Client: My target is a carboxypeptidase regulatory-like domain-containing protein from Planctomycetia, and the sequence I have may be only one domain of it. What stands out at the site is an arginine in a β-strand, with a histidine and a tyrosine near it on the same face. I want a 92-residue minibinder there.
Target sequence: MVCGCGPKAPYDLAPVSGVVTLDGEPLAGGVVSFQPRADGDVAPGPGSTGRCDKSGQFTLQTIKGEPGAVVGAHHVRIYSHSSDQPVASDDDRAGAPRERVPARYNYQSDLTADVPAAGIEQLQYDLKTEASGDES
Starting binder: SLIEQLIEVLEYIYDHLSKEIQKIFQALKNAVKKGDKTAIKSYLQQLRAAVKAEIAALAAADDDDEDAEKYELYLYYILSLIDDILEELKKQ

A model of the two together, with the target as the first chain:
Amino acid sequence: MVCGCGPKAPYDLAPVSGVVTLDGEPLAGGVVSFQPRADGDVAPGPGSTGRCDKSGQFTLQTIKGEPGAVVGAHHVRIYSHSSDQPVASDDDRAGAPRERVPARYNYQSDLTADVPAAGIEQLQYDLKTEASGDES
Amino acid sequence: SLIEQLIEVLEYIYDHLSKEIQKIFQALKNAVKKGDKTAIKSYLQQLRAAVKAEIAALAAADDDDEDAEKYELYLYYILSLIDDILEELKKQ
């Protein structure tokens, strides 16, 4: 069809989409970041981001605007959009937005994803504000 | 490297960056050139704070402009890169 496709990327991309919830509610406006992990001496490709819609659903694009994410292992970080909640205190500067997603999913994230060549269409992240083990 | 990726993204959107972020970015580039790990860590922390503030400013504007939404996604990616780099530096 009519598409001025450019040259092939030096890395393999696959479609990635999914959904994010926080305490069972869609993380509307949240941002998902996939950063490919280096595999030995091979330089990783570009990272990918996606914004969650009203249903918490996201679709990734590379930072170059290409659909999907690099095939392979990724380090994942998930952020809420800017907070509209009243905030009495700040972590850094006055006026900084309050992050609703706990640090264990972003600043201190150990979340990972393995993107297969076929891609992932229903990736699911069920985030919790409570870290305690009172849920099974 | 992750620092090289960070510099590349910041250069790509340089003209959209606030003057504060541009200033910190220039200082970061100089520290990287010198290999000054202490300065690199310090400027990354400053950059992280400035990027978070820019994200807050975009959210306060409540602008559904496509360019602003794309810029915000870049800022979140930059934030993620900074956090990855700072995490790696902690292992030293």
């Amino acid at each position: 069809m009519v598409c001025g496709c450019g040259p092939k990327a030096p890395y393999d991309l696959a479609p990635v989409s999914g959904v994010v919830t926080l305490d069972g509610e869609p993380l509307a406006g949240g941002v998902v970041s996939f950063q490919p992990r280096a595999d030995g001496d091979v330089a990783p490709g570009p990272g990918s981001t996606g914004r969650c819609d009203k249903s918490g659903q996201f679709t990734l694009q590379t930072i170059k605007g290409e659909p999907g994410a690099v095939v392979g292992a990724h380090h994942v970080r998930i952020y809420s959009h800017s907070s509209d909640q009243p905030v009495a205190s700040d972590d850094d500067r006055a006026g900084a937005p309050r992050e609703r997603v706990p640090a264990r999913y972003n600043y201190q994230s150990d979340l990972t994803a393995d993107v297969p060549a076929a891609g992932i269409e229903q990736l699911q992240y069920d985030l919790k504000t409570e870290a305690s083990g009172d849920e099974s | 490297s992750l620092i090289e990726q960070l510099i590349e993204v910041l250069e790509y959107i340089y003209d959209h960056l606030s003057k504060e972020i541009q200033k910190i970015f220039q200082a970061l580039k100089n520290a990287v050139k010198k290999g000054d790990k202490t300065a690199i860590k310090s400027y990354l922390q400053q950059l992280r704070a400035a990027v978070k503030a820019e994200i807050a400013a975009l959210a306060a504007a409540d602008d559904d402009d496509e360019d602003a939404e794309k810029y915000e996604l870049y800022l979140y990616y930059i934030l993620s890169l900074i956090d990855d780099i700072l995490e790696e530096l902690k292992k030293q």

Consultant: That arginine is R77, with H75 and Y79 for neighbours. In the starting model, D84 and E87 on the binder's helix 4 both form salt bridges with it. One caution covers everything below: the structures and the binding outcomes are all computed, and nobody has made or tested any of these binders.

Client: Begin with E87 on helix 4. If it becomes phenylalanine, E87F, does that weaken predicted binding?

Consultant: Yes, it does, so the starting design remains the current lead. E87 pairs with the target's R77, while F87 finds no steady contact on the target. The likely reason is charge: phenylalanine cannot replace a salt bridge to arginine.

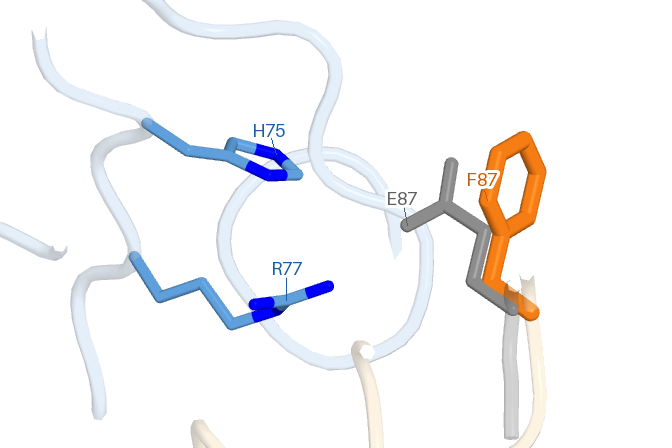
Close-up of E87F, with the old side chain in gray, the new one in orange, and target residues H75 and R77 in blue. The close-ups each come from a single predicted structure, whose polar contacts are dashed; the description keeps to bonds found in a majority of the models.

Client: The next candidate carries three mutations: Q5E on helix 1, and L81K and D83R on helix 4. Claim: it and the current lead are predicted to bind about equally. True or false?

Consultant: False; the variant is predicted to bind far worse, and the lead stays. In the lead, Q5 hydrogen-bonds to the target's Q35, L81 lies against Q35, and D83 touches R77 and Y107 and hydrogen-bonds to Y79. The model cannot place the triple mutant reliably, so it has no new contacts to read. Placing R83 near the target's R77 may add repulsion, but the three mutations can't be separated.

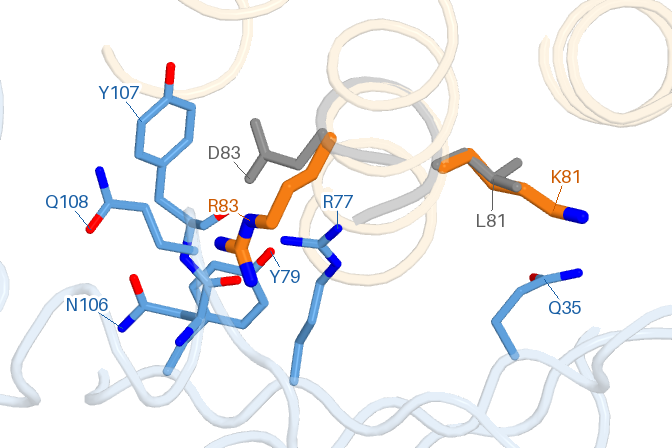
Close-up of D83R and L81K, the variant laid onto the earlier design's pose, with target residues Q35, R77, Y79, N106, Y107 and Q108.

Client: Y77, in the middle of helix 4, looks busy. Would Y77L help or hurt the predicted interaction?

Consultant: Neither, really; the lead is unchanged. Y77 hydrogen-bonds to the target's Q35 and to the backbone of G47, and lies against Q35, G47, T49 and I63. L77 loses both hydrogen bonds but still covers G47, T49 and I63. Elsewhere, the binder's Y12 now meets I63 and S80 hydrogen-bonds to Y79. The retained nonpolar contact may offset the lost polar ones.

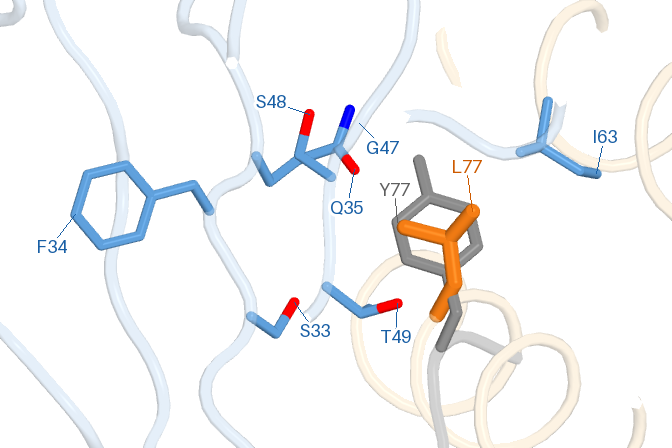
Close-up of Y77L, with target residues S33, F34, Q35, G47, S48, T49 and I63.

Client: Now D84, the other acid facing R77. Is D84I a predicted improvement or a regression over the current lead?

Consultant: A regression, so D84 stays. It hydrogen-bonds to the target's H75 and forms a salt bridge with R77. I84 only rests against Q35 and R77, and contacts from the binder's R48 to Y107 and from Y77 to T49 also disappear. Isoleucine has no charge to offer the arginine, which probably accounts for much of the loss.

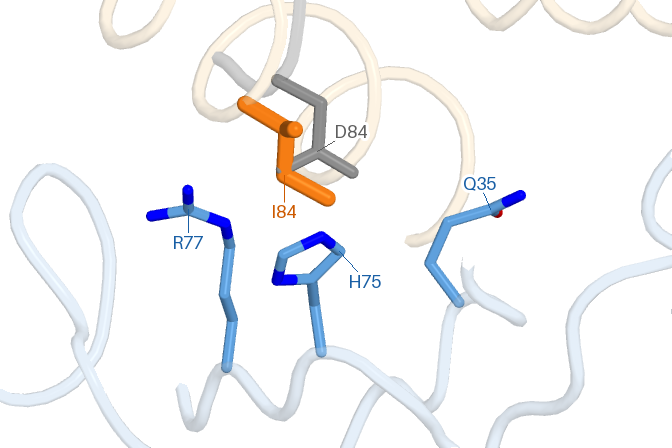
Close-up of D84I, with target residues Q35, H75 and R77.

Client: Back to position 77, this time with serine. Does Y77S weaken predicted binding?

Consultant: No, it strengthens it, and Y77S becomes the current lead. The tyrosine's broad contacts go, but S77 hydrogen-bonds to the target's Q35 through both its side chain and its backbone. The binder also shifts: S1 now pairs backbone to backbone with D41, and L2 reaches A38 and P44. A small polar residue may suit the spot beside Q35, though the shift could matter as much.

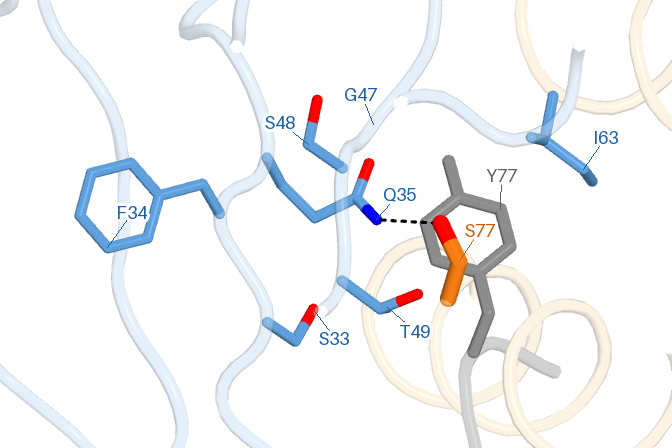
Close-up of Y77S, with target residues S33, F34, Q35, G47, S48, T49 and I63.

Client: A59 sits on helix 3, near the target's S82. Claim: the A59S candidate and the current lead are predicted to bind about equally. True or false?

Consultant: True, about equally, and the lead keeps A59. Alanine only grazes S82; serine makes similarly light contact with H81, S82 and S83. Elsewhere, the binder's K52 gains contact with Y107 while Q5 loses A43. So small a change in size probably matters little here.

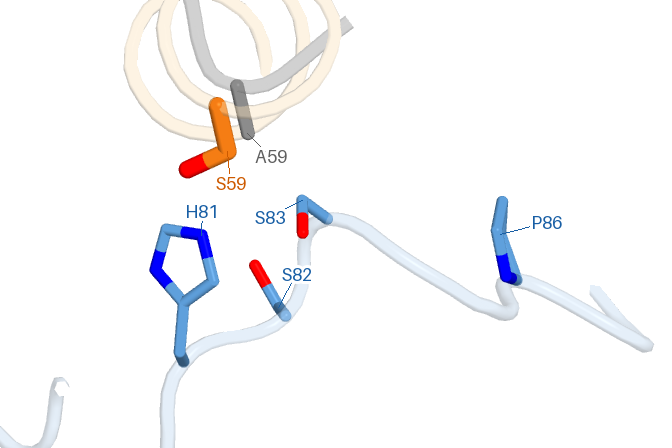
Close-up of A59S, with target residues H81, S82, S83 and P86.

Client: Another triple: A59L on helix 3, with L73F and E87R on helix 4. Would it help or hurt the predicted interaction?

Consultant: Hurt, so none of the three is kept. L59 gains contact with the target's H81 and S83. L73 had covered V31, T49 and R51; F73 covers G50 and R51. E87 gives up its salt bridge with R77, and R87 sits near that like charge, though it bonds to the backbone of S109 and pairs with D110. The pose also moves, losing the S1, L2 and Q5 contacts with D41, A38 and A43. Repulsion at R77 may contribute, but nothing here isolates a culprit.

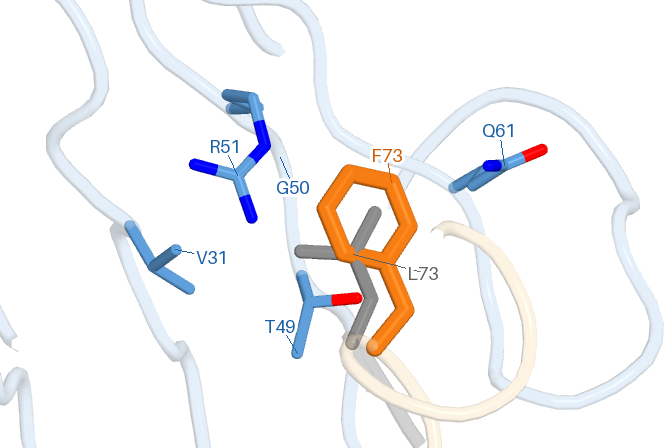
Close-up of L73F, with target residues V31, T49, G50, R51 and Q61.

Client: S80 is on helix 4, facing the strands. Is S80K a predicted improvement or a regression?

Consultant: A regression, and a large one; the lead keeps S80. This serine hydrogen-bonds to the target's S33 and Y79, rests against Q35, and bonds to R77 through its backbone. With K80, the model no longer gives a dependable pose. A long, positively charged side chain is probably a poor fit in a crowded spot near an arginine.

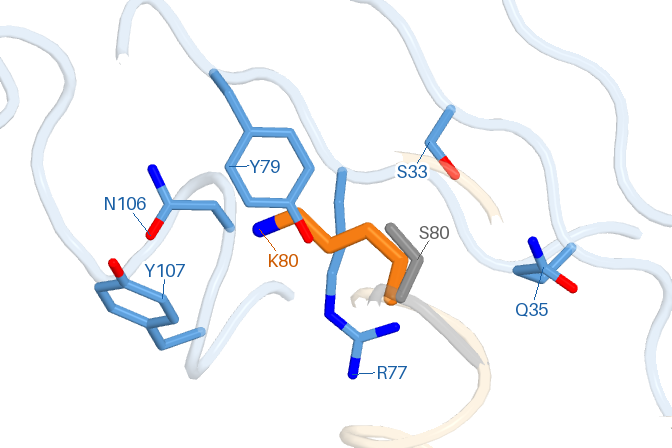
Close-up of S80K, the variant laid onto the earlier design's pose, with target residues S33, Q35, R77, Y79, N106 and Y107.

Client: D83 is a little further along helix 4. Does D83E weaken predicted binding?

Consultant: No, binding looks unaffected, and D83 stays. The aspartate lightly touches the target's R77, Y79 and Y107; the glutamate rests more firmly on R77. The binder's K52 also picks up Y107. Both residues are acidic, so the charge facing R77 is preserved, which may be why little changes.

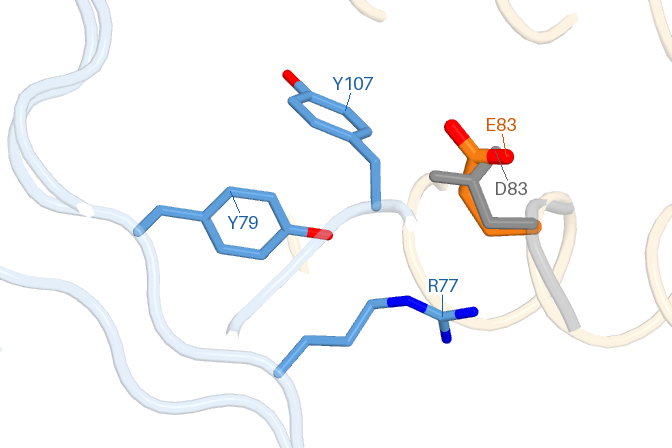
Close-up of D83E in the Y77S design, with target residues R77, Y79 and Y107.

Client: On helix 3, take A56S. Claim: this candidate and the current lead are predicted to bind about equally. True or false?

Consultant: True, about equally; no change to the lead. A56 has no steady contact at this stage, and S56 only grazes the target's P97. K52 gains Y107 and Q5 loses A43, as with A59S. Swapping one small side chain for another probably does little at this edge.

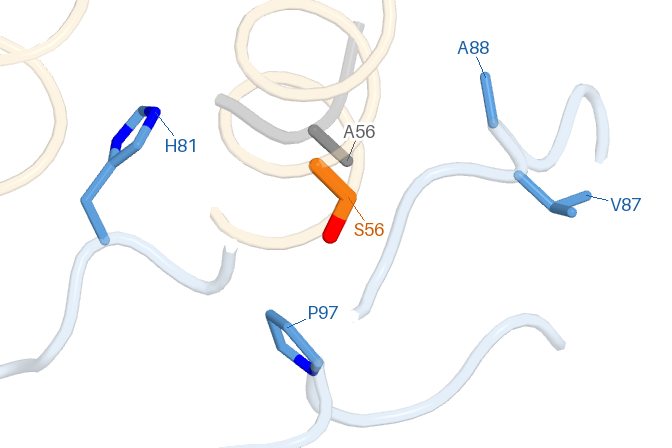
Close-up of A56S, with target residues H81, V87, A88 and P97.

Client: Would something much larger at position 59, A59Y, help or hurt the predicted interaction?

Consultant: Neither, really, so A59 remains. The tyrosine lies against the target's H81, where alanine only brushed S82, and K52 again reaches Y107. The added contact brings no predicted gain, and the contacts don't show why.

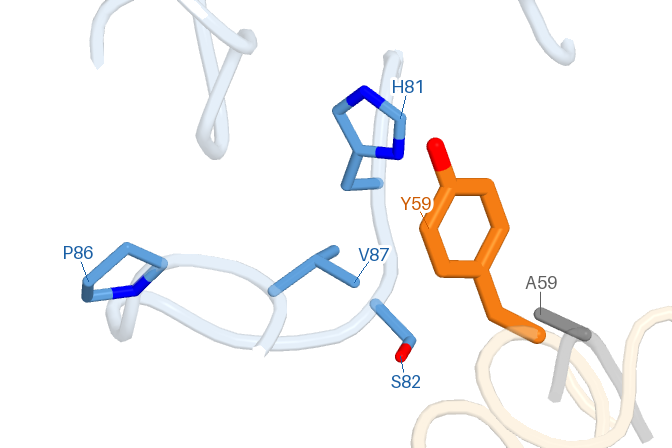
Close-up of A59Y, with target residues H81, S82, P86 and V87.

Client: The next candidate combines A59V on helix 3 with E72S and S77D on helix 4. Is it a predicted improvement or a regression?

Consultant: An improvement, and the triple becomes the current lead. V59 covers the target's H81 and S82. S72 replaces E72's salt bridge to R51 with a hydrogen bond. D77 keeps both the side-chain and backbone bonds to Q35 and adds contact with G47. K52 gains Y107, while S1, Q5 and L73 lose D41, A43 and R51. The extra contact at positions 59 and 77 may help, but the credit can't be divided among the three.

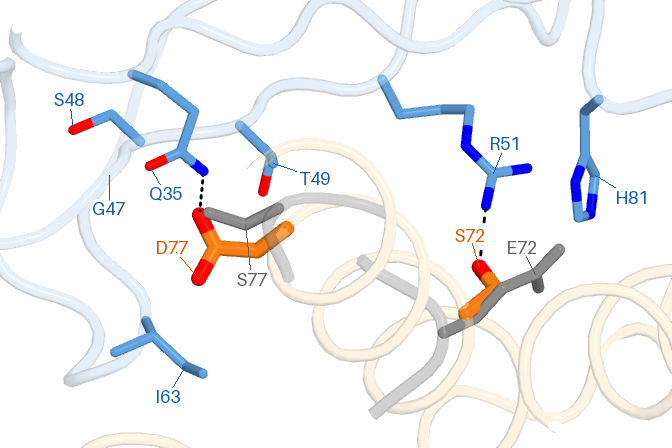
Close-up of S77D and E72S, with target residues Q35, G47, S48, T49, R51, I63 and H81.

Client: Q45 is at the start of helix 3. Does Q45R weaken predicted binding?

Consultant: No, binding looks unaffected, and the lead keeps Q45. Neither the glutamine nor the arginine makes steady contact with the target. Position 45 appears to lie outside the working interface.

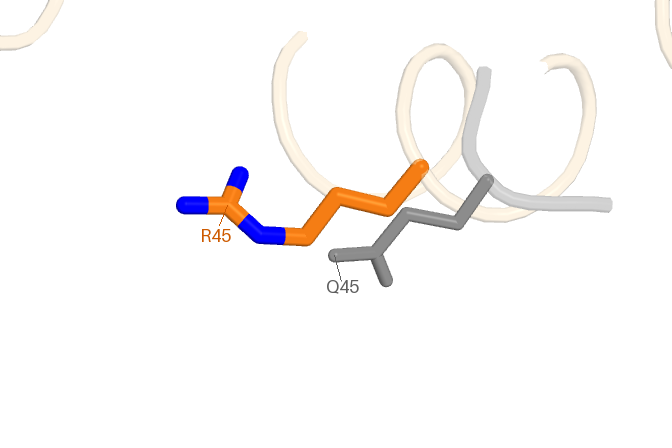
Close-up of Q45R, with no target residue close enough to be drawn.

Client: Try D83E again, now on the new lead. Claim: the two are predicted to bind about equally. True or false?

Consultant: True, about equally, so the aspartate stays. D83 makes light contact with the target's R77 and Y107, and E83 settles against Y107. As before, the negative charge is kept, and the extra length seems to make little difference.

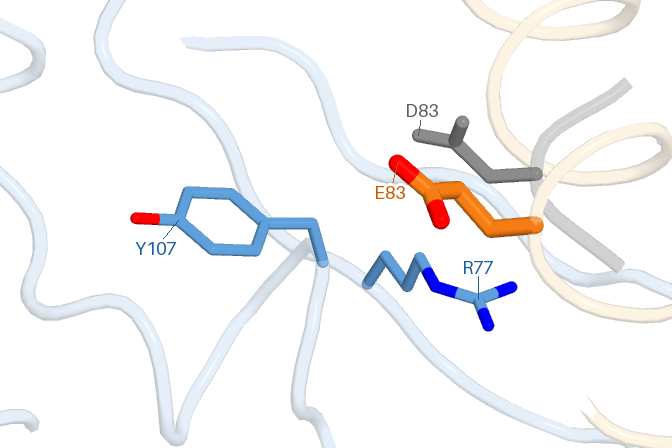
Close-up of D83E in the design carrying V59, S72 and D77, with target residues R77 and Y107.

Client: Now a triple with Y12L on helix 1, I55T on helix 3 and Y74Q on helix 4. Would it help or hurt the predicted interaction?

Consultant: Hurt, and the lead is unchanged. L12 still rests on the target's K64, as Y12 did. T55 loses a faint touch on H81. Q74 keeps Y74's contact with I63 and adds a hydrogen bond to that residue's backbone. K52 also loses Y107. These modest changes don't clearly explain the drop, and no single mutation can be blamed.

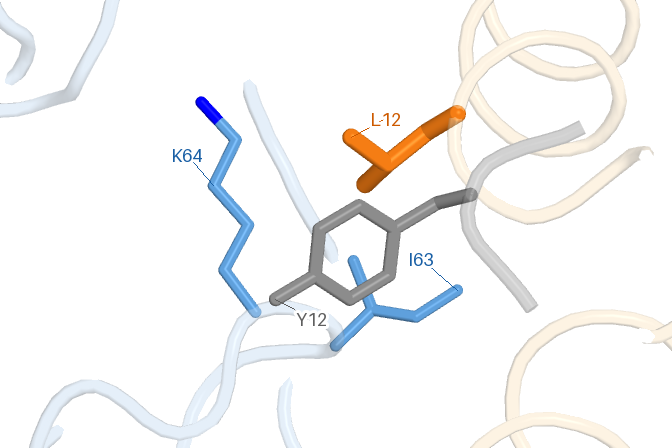
Close-up of Y12L, with target residues I63 and K64.

Client: K52 on helix 3 keeps gaining and losing Y107. Is K52Q a predicted improvement or a regression?

Consultant: Neither; it performs on par, and K52 stays. The lysine rests against the target's Y107, while the glutamine only skims it. That contact probably adds little on its own.

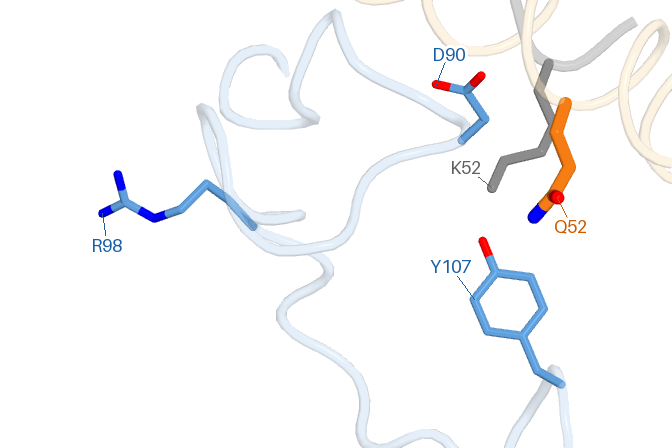
Close-up of K52Q, with target residues D90, R98 and Y107.

Client: L6 is on helix 1 and has no steady contact with the target. Does L6R weaken predicted binding?

Consultant: No, it strengthens it, and L6R becomes the current lead. R6 hydrogen-bonds to the backbone of the target's P36 and lies against P44. Nearby, Q5 regains A43 and V9 meets P46, while L81 reaches Q35. E87 loses its salt bridge with R77, yet the balance is still favorable. A long, polar side chain can probably reach a backbone that leucine could not hydrogen-bond to.

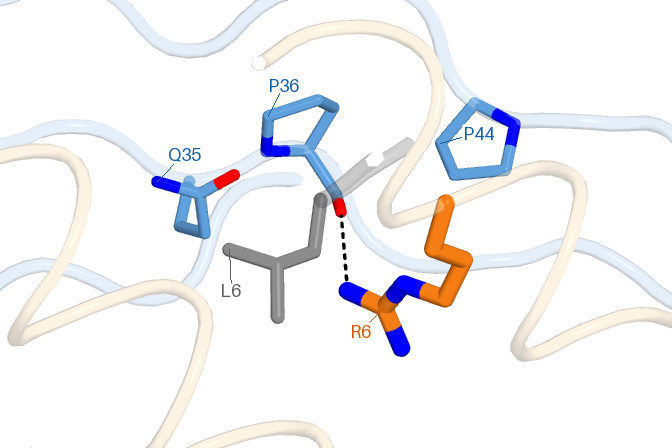
Close-up of L6R, the old binder laid onto the new pose, with target residues Q35, P36 and P44.

Client: Take the same position to asparagine, R6N. Claim: this candidate and the current lead are predicted to bind about equally. True or false?

Consultant: False; the variant is predicted to bind far worse, and R6 stays. N6 loses the hydrogen bond to P36 and only skims P44. Contacts from V9 to P46, V59 to P97 and S72 to R51 vanish too. Asparagine is polar but shorter, so reach is the likely problem.

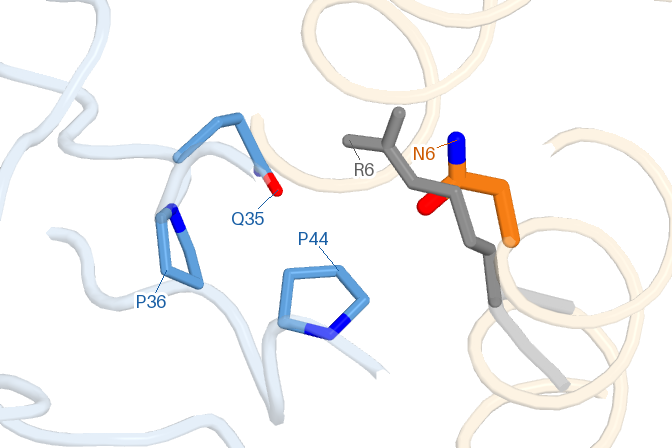
Close-up of R6N, with target residues Q35, P36 and P44.

Client: Which design is the overall best, then?

Consultant: The L6R candidate, which also carries V59, S72 and D77. It is predicted to bind far better than the starting design.
Final binder: SLIEQRIEVLEYIYDHLSKEIQKIFQALKNAVKKGDKTAIKSYLQQLRAAVKAEIAALVAADDDDEDAEKYSLYLYDILSLIDDILEELKKQ

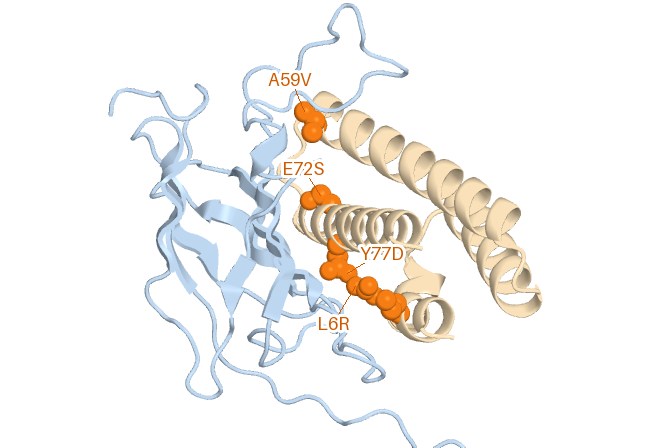
The whole final complex, with the target in pale blue, the binder in pale orange, and the side chains that differ from the start as orange spheres.

Client: What does this target want from a binder?

Consultant: The predictions favor an acid at position 84, facing the target's H75 and R77; isoleucine there costs binding. Position 83 accepts either aspartate or glutamate. Position 87 is less certain: phenylalanine hurt the starting design, but the final one does without the salt bridge from E87.

Beside Q35, position 77 favors a small polar side chain. Serine beats tyrosine, leucine only matches it, and aspartate works within a successful triple. Position 80 favors a small residue that can hydrogen-bond to S33 and Y79. Position 6 favors arginine, long enough to reach the P36 backbone and rest on P44.

Position 59 is tolerant: serine and tyrosine match alanine, and valine's share of the triple's gain is unknown. Positions 45, 52 and 56 also tolerate the single changes tried.

The main thing to avoid is new positive charge on helix 4 near R77. S80K is the clearest warning; D83R and E87R appear only in losing combinations, so they are weaker evidence. Positions 12, 55 and 74 are best left alone until their mutations are tried separately.